# Editing a nanobody against a DUF6985 domain-containing protein

Target, a DUF6985 domain-containing protein from Bacillota: MNKQKIKIWGRSFDLPVMIKEYDNNGATDVQKDACSKMGDGSILWDSSKDGVEKYIIKNGLKENGIKEVDNIFKYVMPKSIYIPQTSKRTVGILCDYKFDKEHGLAIVFENEKYKKVGLEDIII

Starting nanobody: EVQLVESGGGVVQPGGSLRLSCVASRIIFGNNFMAWYRQTPGNQRDWLATILVGDYKRYADSVKGRFTVSRDNAKNTVYLQMNSLRPEDTALYYCRDLINNYWGQGTLVTVSS

The predicted pose of the binder on its target:
Amino acid sequence: MNKQKIKIWGRSFDLPVMIKEYDNNGATDVQKDACSKMGDGSILWDSSKDGVEKYIIKNGLKENGIKEVDNIFKYVMPKSIYIPQTSKRTVGILCDYKFDKEHGLAIVFENEKYKKVGLEDIII
Amino acid sequence: EVQLVESGGGVVQPGGSLRLSCVASRIIFGNNFMAWYRQTPGNQRDWLATILVGDYKRYADSVKGRFTVSRDNAKNTVYLQMNSLRPEDTALYYCRDLINNYWGQGTLVTVSS
């Protein structure tokens, strides 16, 4: 299993990478380009922080009376990187998610920009 | 269409162990995301465990530490190892392909003295 080191929200991870393939032709050029352009990019990964914190507050913490995130890793833990086969360079960080352990959380980046966050079905 | 077939269910005493298997009828290309569920009469299916990329696994709190999900991609098979079984684990157990949303027909586990 190929792994990718990332630094996100001040913490380092060595995450397995899955490139989704639908036949024996392997990864597409778009997927390969997505991999190469990940770089050492803590700036890219960190750009997700506000979006993920807002998501956690709206969908998990407000019903428990909590209005701010003191430690994002209490709620969201990066576990793997998923690269779907799409027309755009797309990278998902798949995470354990405290408020939905079944579905998990996906942080989606397109063309080296933070795009969206949601349950993992938004990308798989 | 791909069919998922669970097996390995049976009758076991409390504290016992069973290993469930889920085999796909046809090759599913790529790495697939697979999950185990169980259902008792009159209730919704309860999620138990998910296996994703590599060693990435998730467990429901009710089974964490007792159940282990694993897979053998060469055999197109996913397993659920169930240890320290309790009467409340009695249920019909299903596997599910999360990408394609296929379900098996289930295998019955009965835990009783």

The site on the target combined a largely hydrophobic face (P16, M18, Y82, L94 and I124) with a charged patch (K79, D96, K101, E102 and E120). Binder F33 and V53 lay on the face, while binder Y37, W47, Y56, R58 and D61 met the patch.

Every structure and binding outcome here was computed, and none was measured in an assay. Each variant was made from the template, meaning the best design so far. Residues are numbered sequentially along each chain, not by an antibody scheme.

## Around the target's E102 and M18

The first edit, R96->S, shortened a CDR3 arginine that only grazed target E102. Scoring it suggested poorer binding than the template's. Serine held no lasting contact, and binder N31 and F33 lost their packing on target M18 and Y82, respectively. The arginine may have supported the neighboring loops.

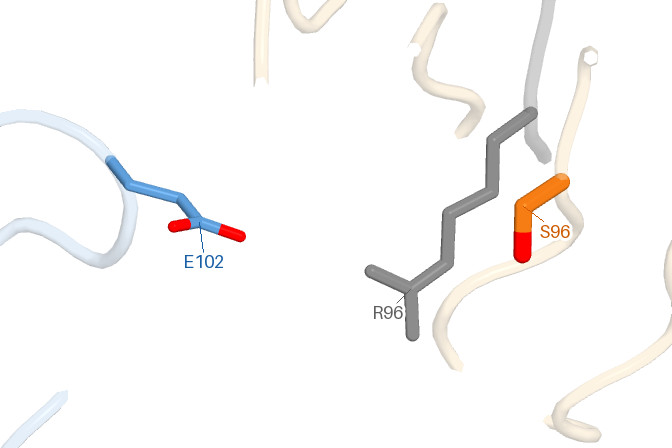
R96->S beside target E102, with the old side chain gray, the new one orange and the target blue. Here and below, any dashes link polar atoms that lie close in one sampled model; the text follows the consensus of the predictions, so the two can differ.

R58->Y replaced a CDR2 arginine that formed salt bridges with target D96 and E120 and a hydrogen bond to the backbone of target E102. This variant was predicted to be a far weaker binder than the template. No reliable pose emerged, probably because neutral tyrosine could not balance the acidic side chains.

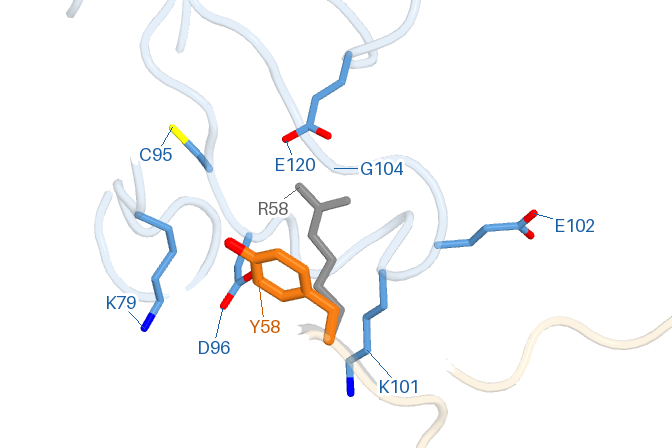
R58->Y laid onto the template's pose, near target D96, E102 and E120.

N31->M changed a CDR1 asparagine that rested against target M18. In this variant, modelled recognition of the target was poorer. Methionine found no stable partner, binder N32 traded its hydrogen bond to target K20 for packing on M18, and binder V53 left target P16. The longer side chain seemed to shift the loop without adding useful packing.

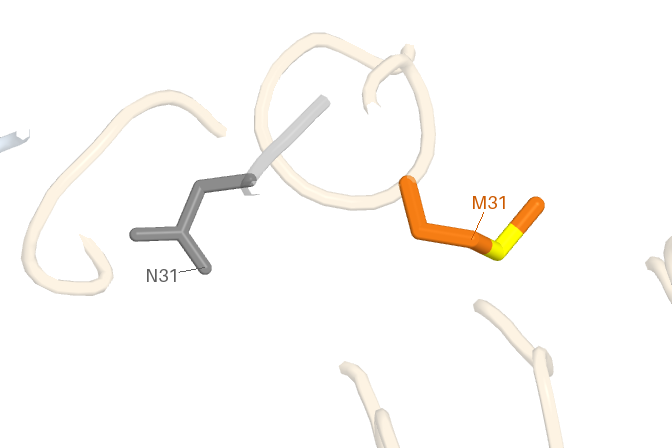
N31->M, with the old binder laid onto the new pose and no target residue close enough to draw.

R58->P put proline in place of the arginine bridging target D96 and E120. Its computed effect on binding was strongly unfavorable, and the binder could not be placed with confidence. Proline removed the charge and may also have strained the backbone.

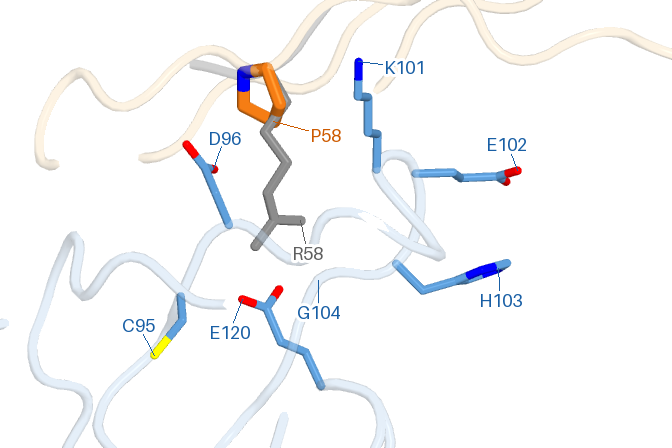
R58->P laid onto the template's pose, near target D96, E102 and E120.

R58->N exchanged the same salt-bridging arginine for a small amide. In predicted binding, the template had a large advantage. The pose was again uncertain, suggesting that a short hydrogen-bond donor could not stand in for a long, charged one.

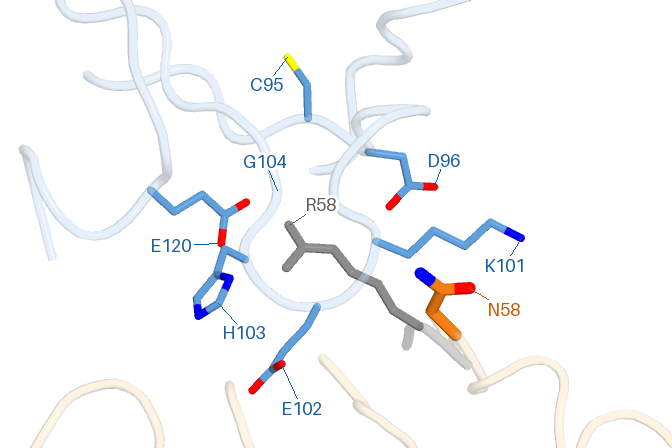
R58->N with target C95, D96, E102 and E120.

## CDR2 and the neighboring CDR1

V53->I enlarged a CDR2 valine that touched target M1, P16, M18 and S80. Scoring suggested essentially unchanged binding, so the template kept valine. Isoleucine reached target Y82 but left M1, and binder R58 lost its bond to the backbone of target E102. The gain and losses may have cancelled out.

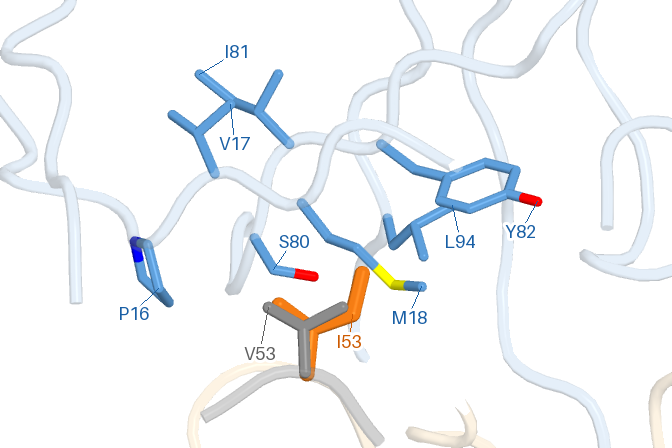
V53->I among target P16, M18, S80 and Y82.

G54->F added a ring where a CDR2 glycine had only brushed target M1. The variant was expected to bind far more weakly than the template. Phenylalanine did pack on M1, but binder N31 left target M18 and binder N32 lost its hydrogen bond to target K20. Making room for the ring plausibly disturbed CDR1.

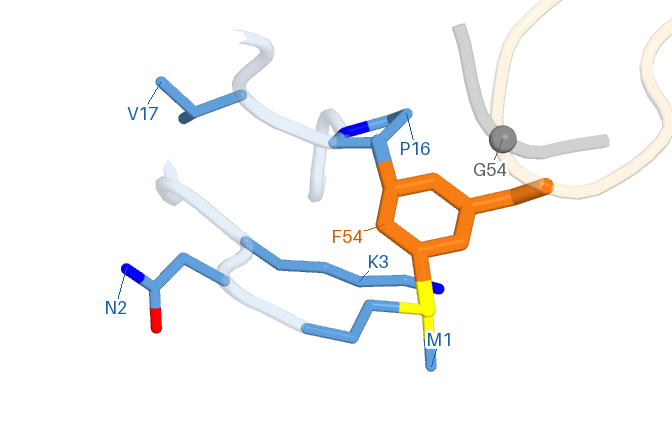
G54->F near target M1, K3 and P16.

R58->T placed a short hydroxyl-bearing side chain where arginine had paired with target D96 and E120. Predicted recognition was far poorer, with no dependable pose. Like the other replacements here, threonine lacked a positive charge, the likeliest shared cause.

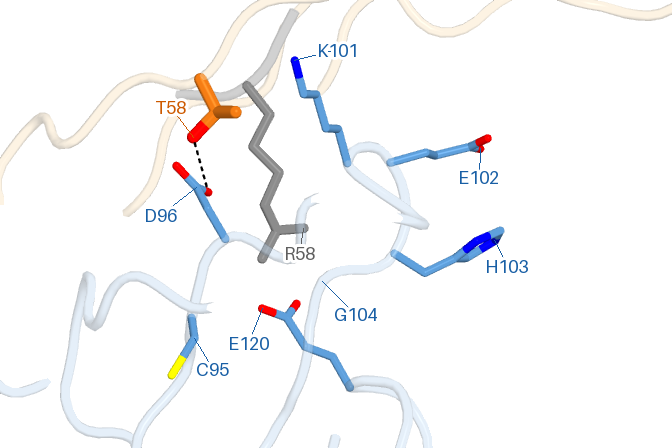
R58->T with target D96, E102 and E120.

G30->N altered a CDR1 glycine in faint contact with target K20 and E21. When it was evaluated for binding, the prediction was neutral, and the template stayed. Asparagine merely skimmed target M18, and binder R58 lost its bond to the backbone of target E102. The position seemed too peripheral for this edit to matter much.

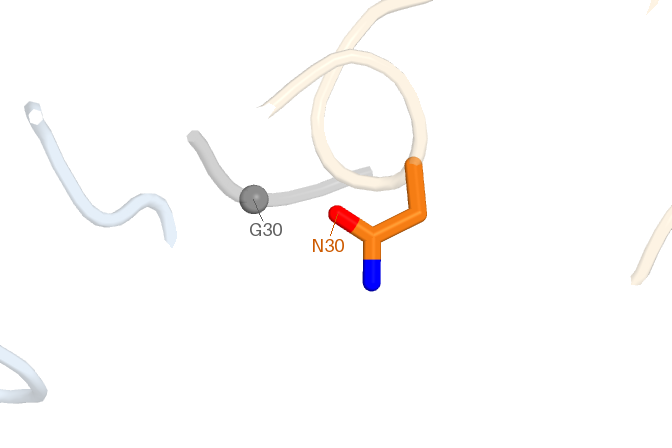
G30->N, with the old binder laid onto the new pose and no target residue within drawing range.

Y56->D replaced a CDR2 tyrosine that lay against target K79 and D96 and hydrogen-bonded to the latter. The computed comparison favored the template by a wide margin. Aspartate scarcely reached K79, and the bond from binder R58 to the target's E102 backbone disappeared. Losing the ring and bringing a negative charge near target D96 probably both hurt.

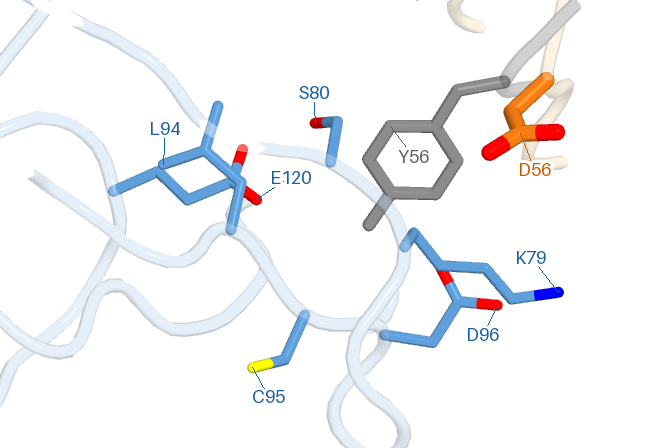
Y56->D near target K79, D96 and E120.

## CDR3 and the charged patch

I99->P changed a CDR3 isoleucine that leaned on target K20. Scoring suggested better binding, and this variant became the template. Proline packed on target I124 instead. That hydrophobic partner may have suited it, and its ring may have stiffened the loop in a useful shape.

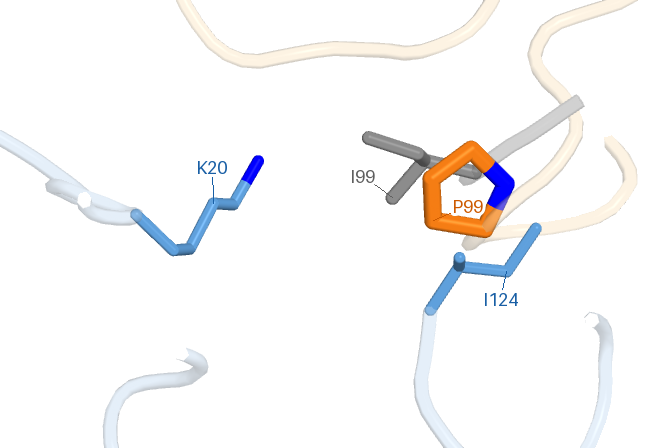
I99->P with target K20 and I124.

Y56->W enlarged the aromatic side chain that met target K79 and D96. The variant was predicted to be a stronger binder and became the template, now carrying I99->P + Y56->W. Tryptophan kept those contacts, including a hydrogen bond to D96, and also reached target S80, L94 and C95. Binder R58 swapped a backbone hydrogen bond with target K101 for one with C95. The broader indole probably filled this surface better while still supplying a donor.

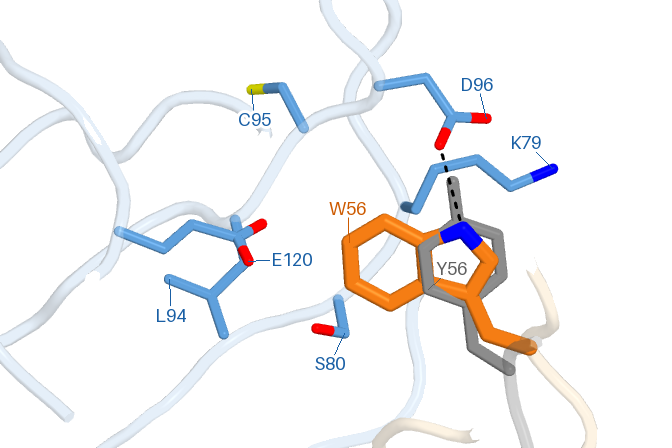
Y56->W among target K79, S80, L94, C95 and D96.

R96->N put an amide in place of the CDR3 arginine at the edge of target E102. Modelled recognition was far poorer, and no trustworthy pose emerged. So faint a contact could not explain the loss, which hinted at a role in loop shape or longer-range attraction.

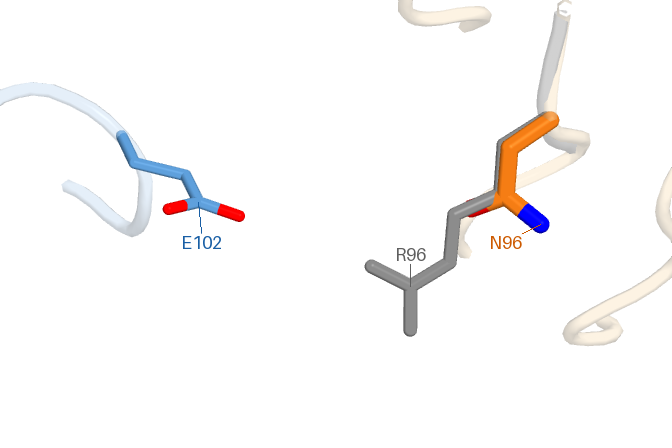
R96->N laid onto the template's pose, beside target E102.

L52->Y replaced a CDR2 leucine that just reached target E120. Its predicted effect on binding was unfavorable. Tyrosine packed on E120 and hydrogen-bonded to it, but binder Y37 and V53 lost their packing on target E102 and S80, respectively. Binder R58 also switched its backbone bond from target C95 back to K101. The new contact apparently came at the expense of the surrounding fit.

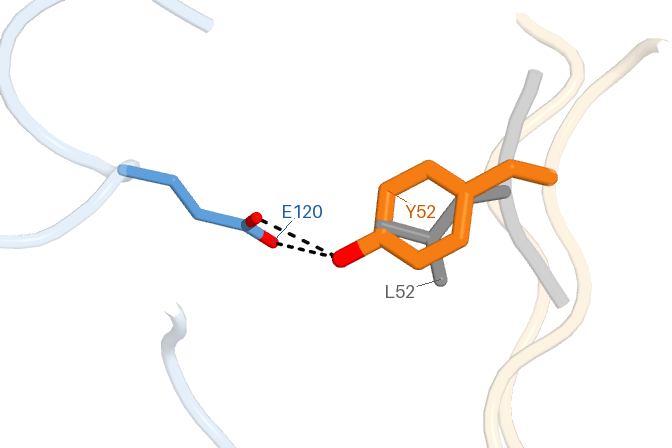
L52->Y beside target E120.

R96->V substituted a branched hydrophobic residue for the arginine that grazed target E102. In computed binding, the template came out far ahead. Valine made no persistent contact. Binder N31 gained packing and a backbone hydrogen bond at target I19, and binder L52 met target M18. However, binder V53 left target P16 and S80, and binder W56 left target L94. These scattered changes suggested that arginine helped seat the whole binder.

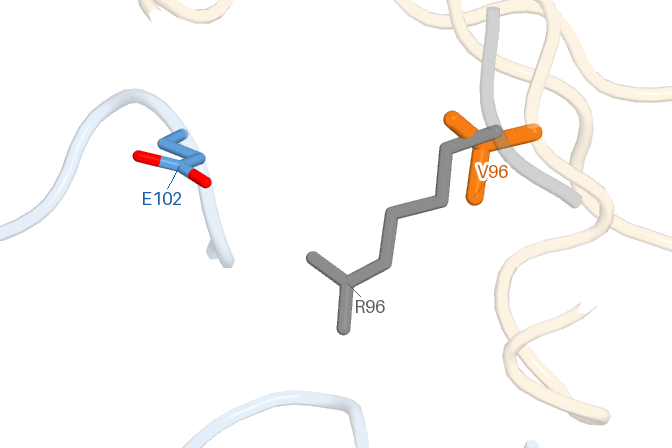
R96->V beside target E102.

## The hydrophobic face and its rim

F33->M replaced the CDR1 ring that sat on target M18, Y82, L94 and I124. Scoring suggested poorer binding. Methionine kept all of those partners except L94, and binder V53 lost target S80. A flexible chain probably covered this face less well than a flat ring.

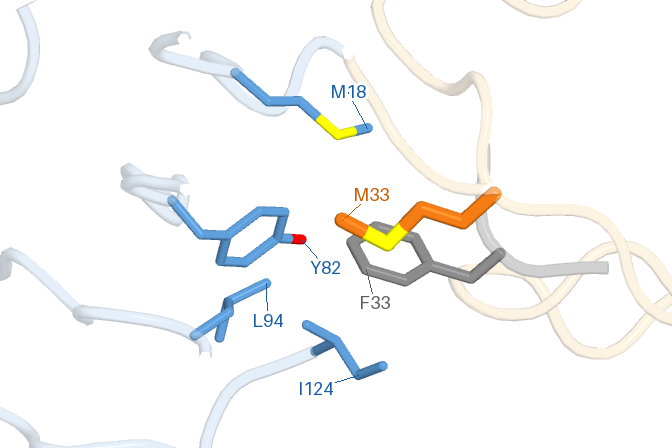
F33->M among target M18, Y82, L94 and I124.

F29->S removed a CDR1 ring that, in this template, rested on target E21. The variant was predicted to be a stronger binder and became the template. Serine had no steady partner and no other contacts changed, so the contacts did not explain the gain. A small polar residue may simply have suited this charged rim better.

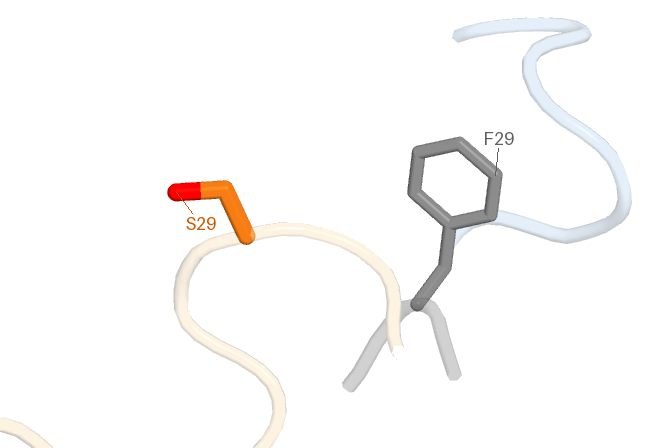
F29->S, with the old binder laid onto the new pose and no target residue near enough to show.

V53->T swapped a methyl group for a hydroxyl on the valine touching target P16, M18 and S80. In this variant, predicted recognition was poorer. Threonine packed only on target M1, and binder N32 lost target M18. Since isoleucine had been tolerated, polarity was the likely problem.

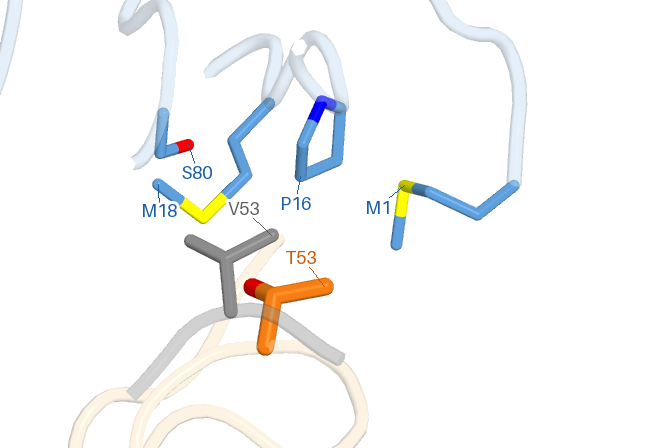
V53->T near target M1, P16, M18 and S80.

## The whole interface

The best design carried F29->S + Y56->W + I99->P. It was predicted to bind far better than the starting nanobody, and its interface was modelled with confidence.

Final nanobody: EVQLVESGGGVVQPGGSLRLSCVASRIISGNNFMAWYRQTPGNQRDWLATILVGDWKRYADSVKGRFTVSRDNAKNTVYLQMNSLRPEDTALYYCRDLPNNYWGQGTLVTVSS

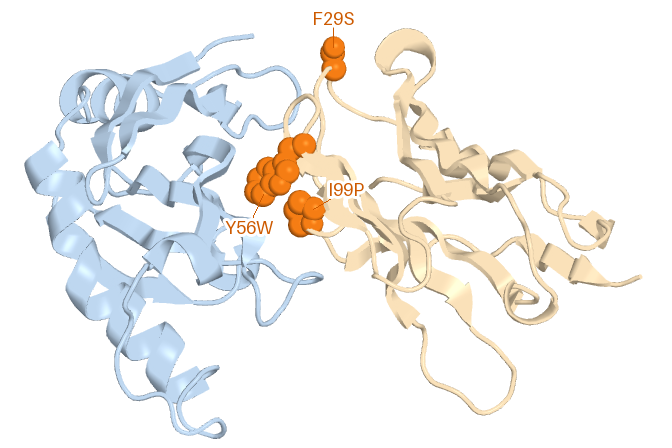
The final complex, with the target pale blue, the binder pale orange and the side chains of F29->S + Y56->W + I99->P as orange spheres.

At the target's charged patch, the predictions favored arginine at binder position 58, pairing with target D96 and E120. They also favored a large aromatic hydrogen-bond donor at binder position 56, with tryptophan ahead of tyrosine. Binder Y37, W47 and D61 held the target's K101 and E102, and binder R26 formed a salt bridge with target D23 in the final model, though none of these was varied.

On the hydrophobic face, the predictions favored phenylalanine at binder position 33 and valine or isoleucine at 53. Elsewhere on the binder they preferred proline at 99, serine at 29 and arginine at 96, although none of these held a firm contact in the final model.

The edits they disfavored were neutral replacements for binder R58 or R96, an acid at 56, a polar side chain at 53, and extra bulk at 31, 52 or 54, where larger residues cost contacts elsewhere in the interface.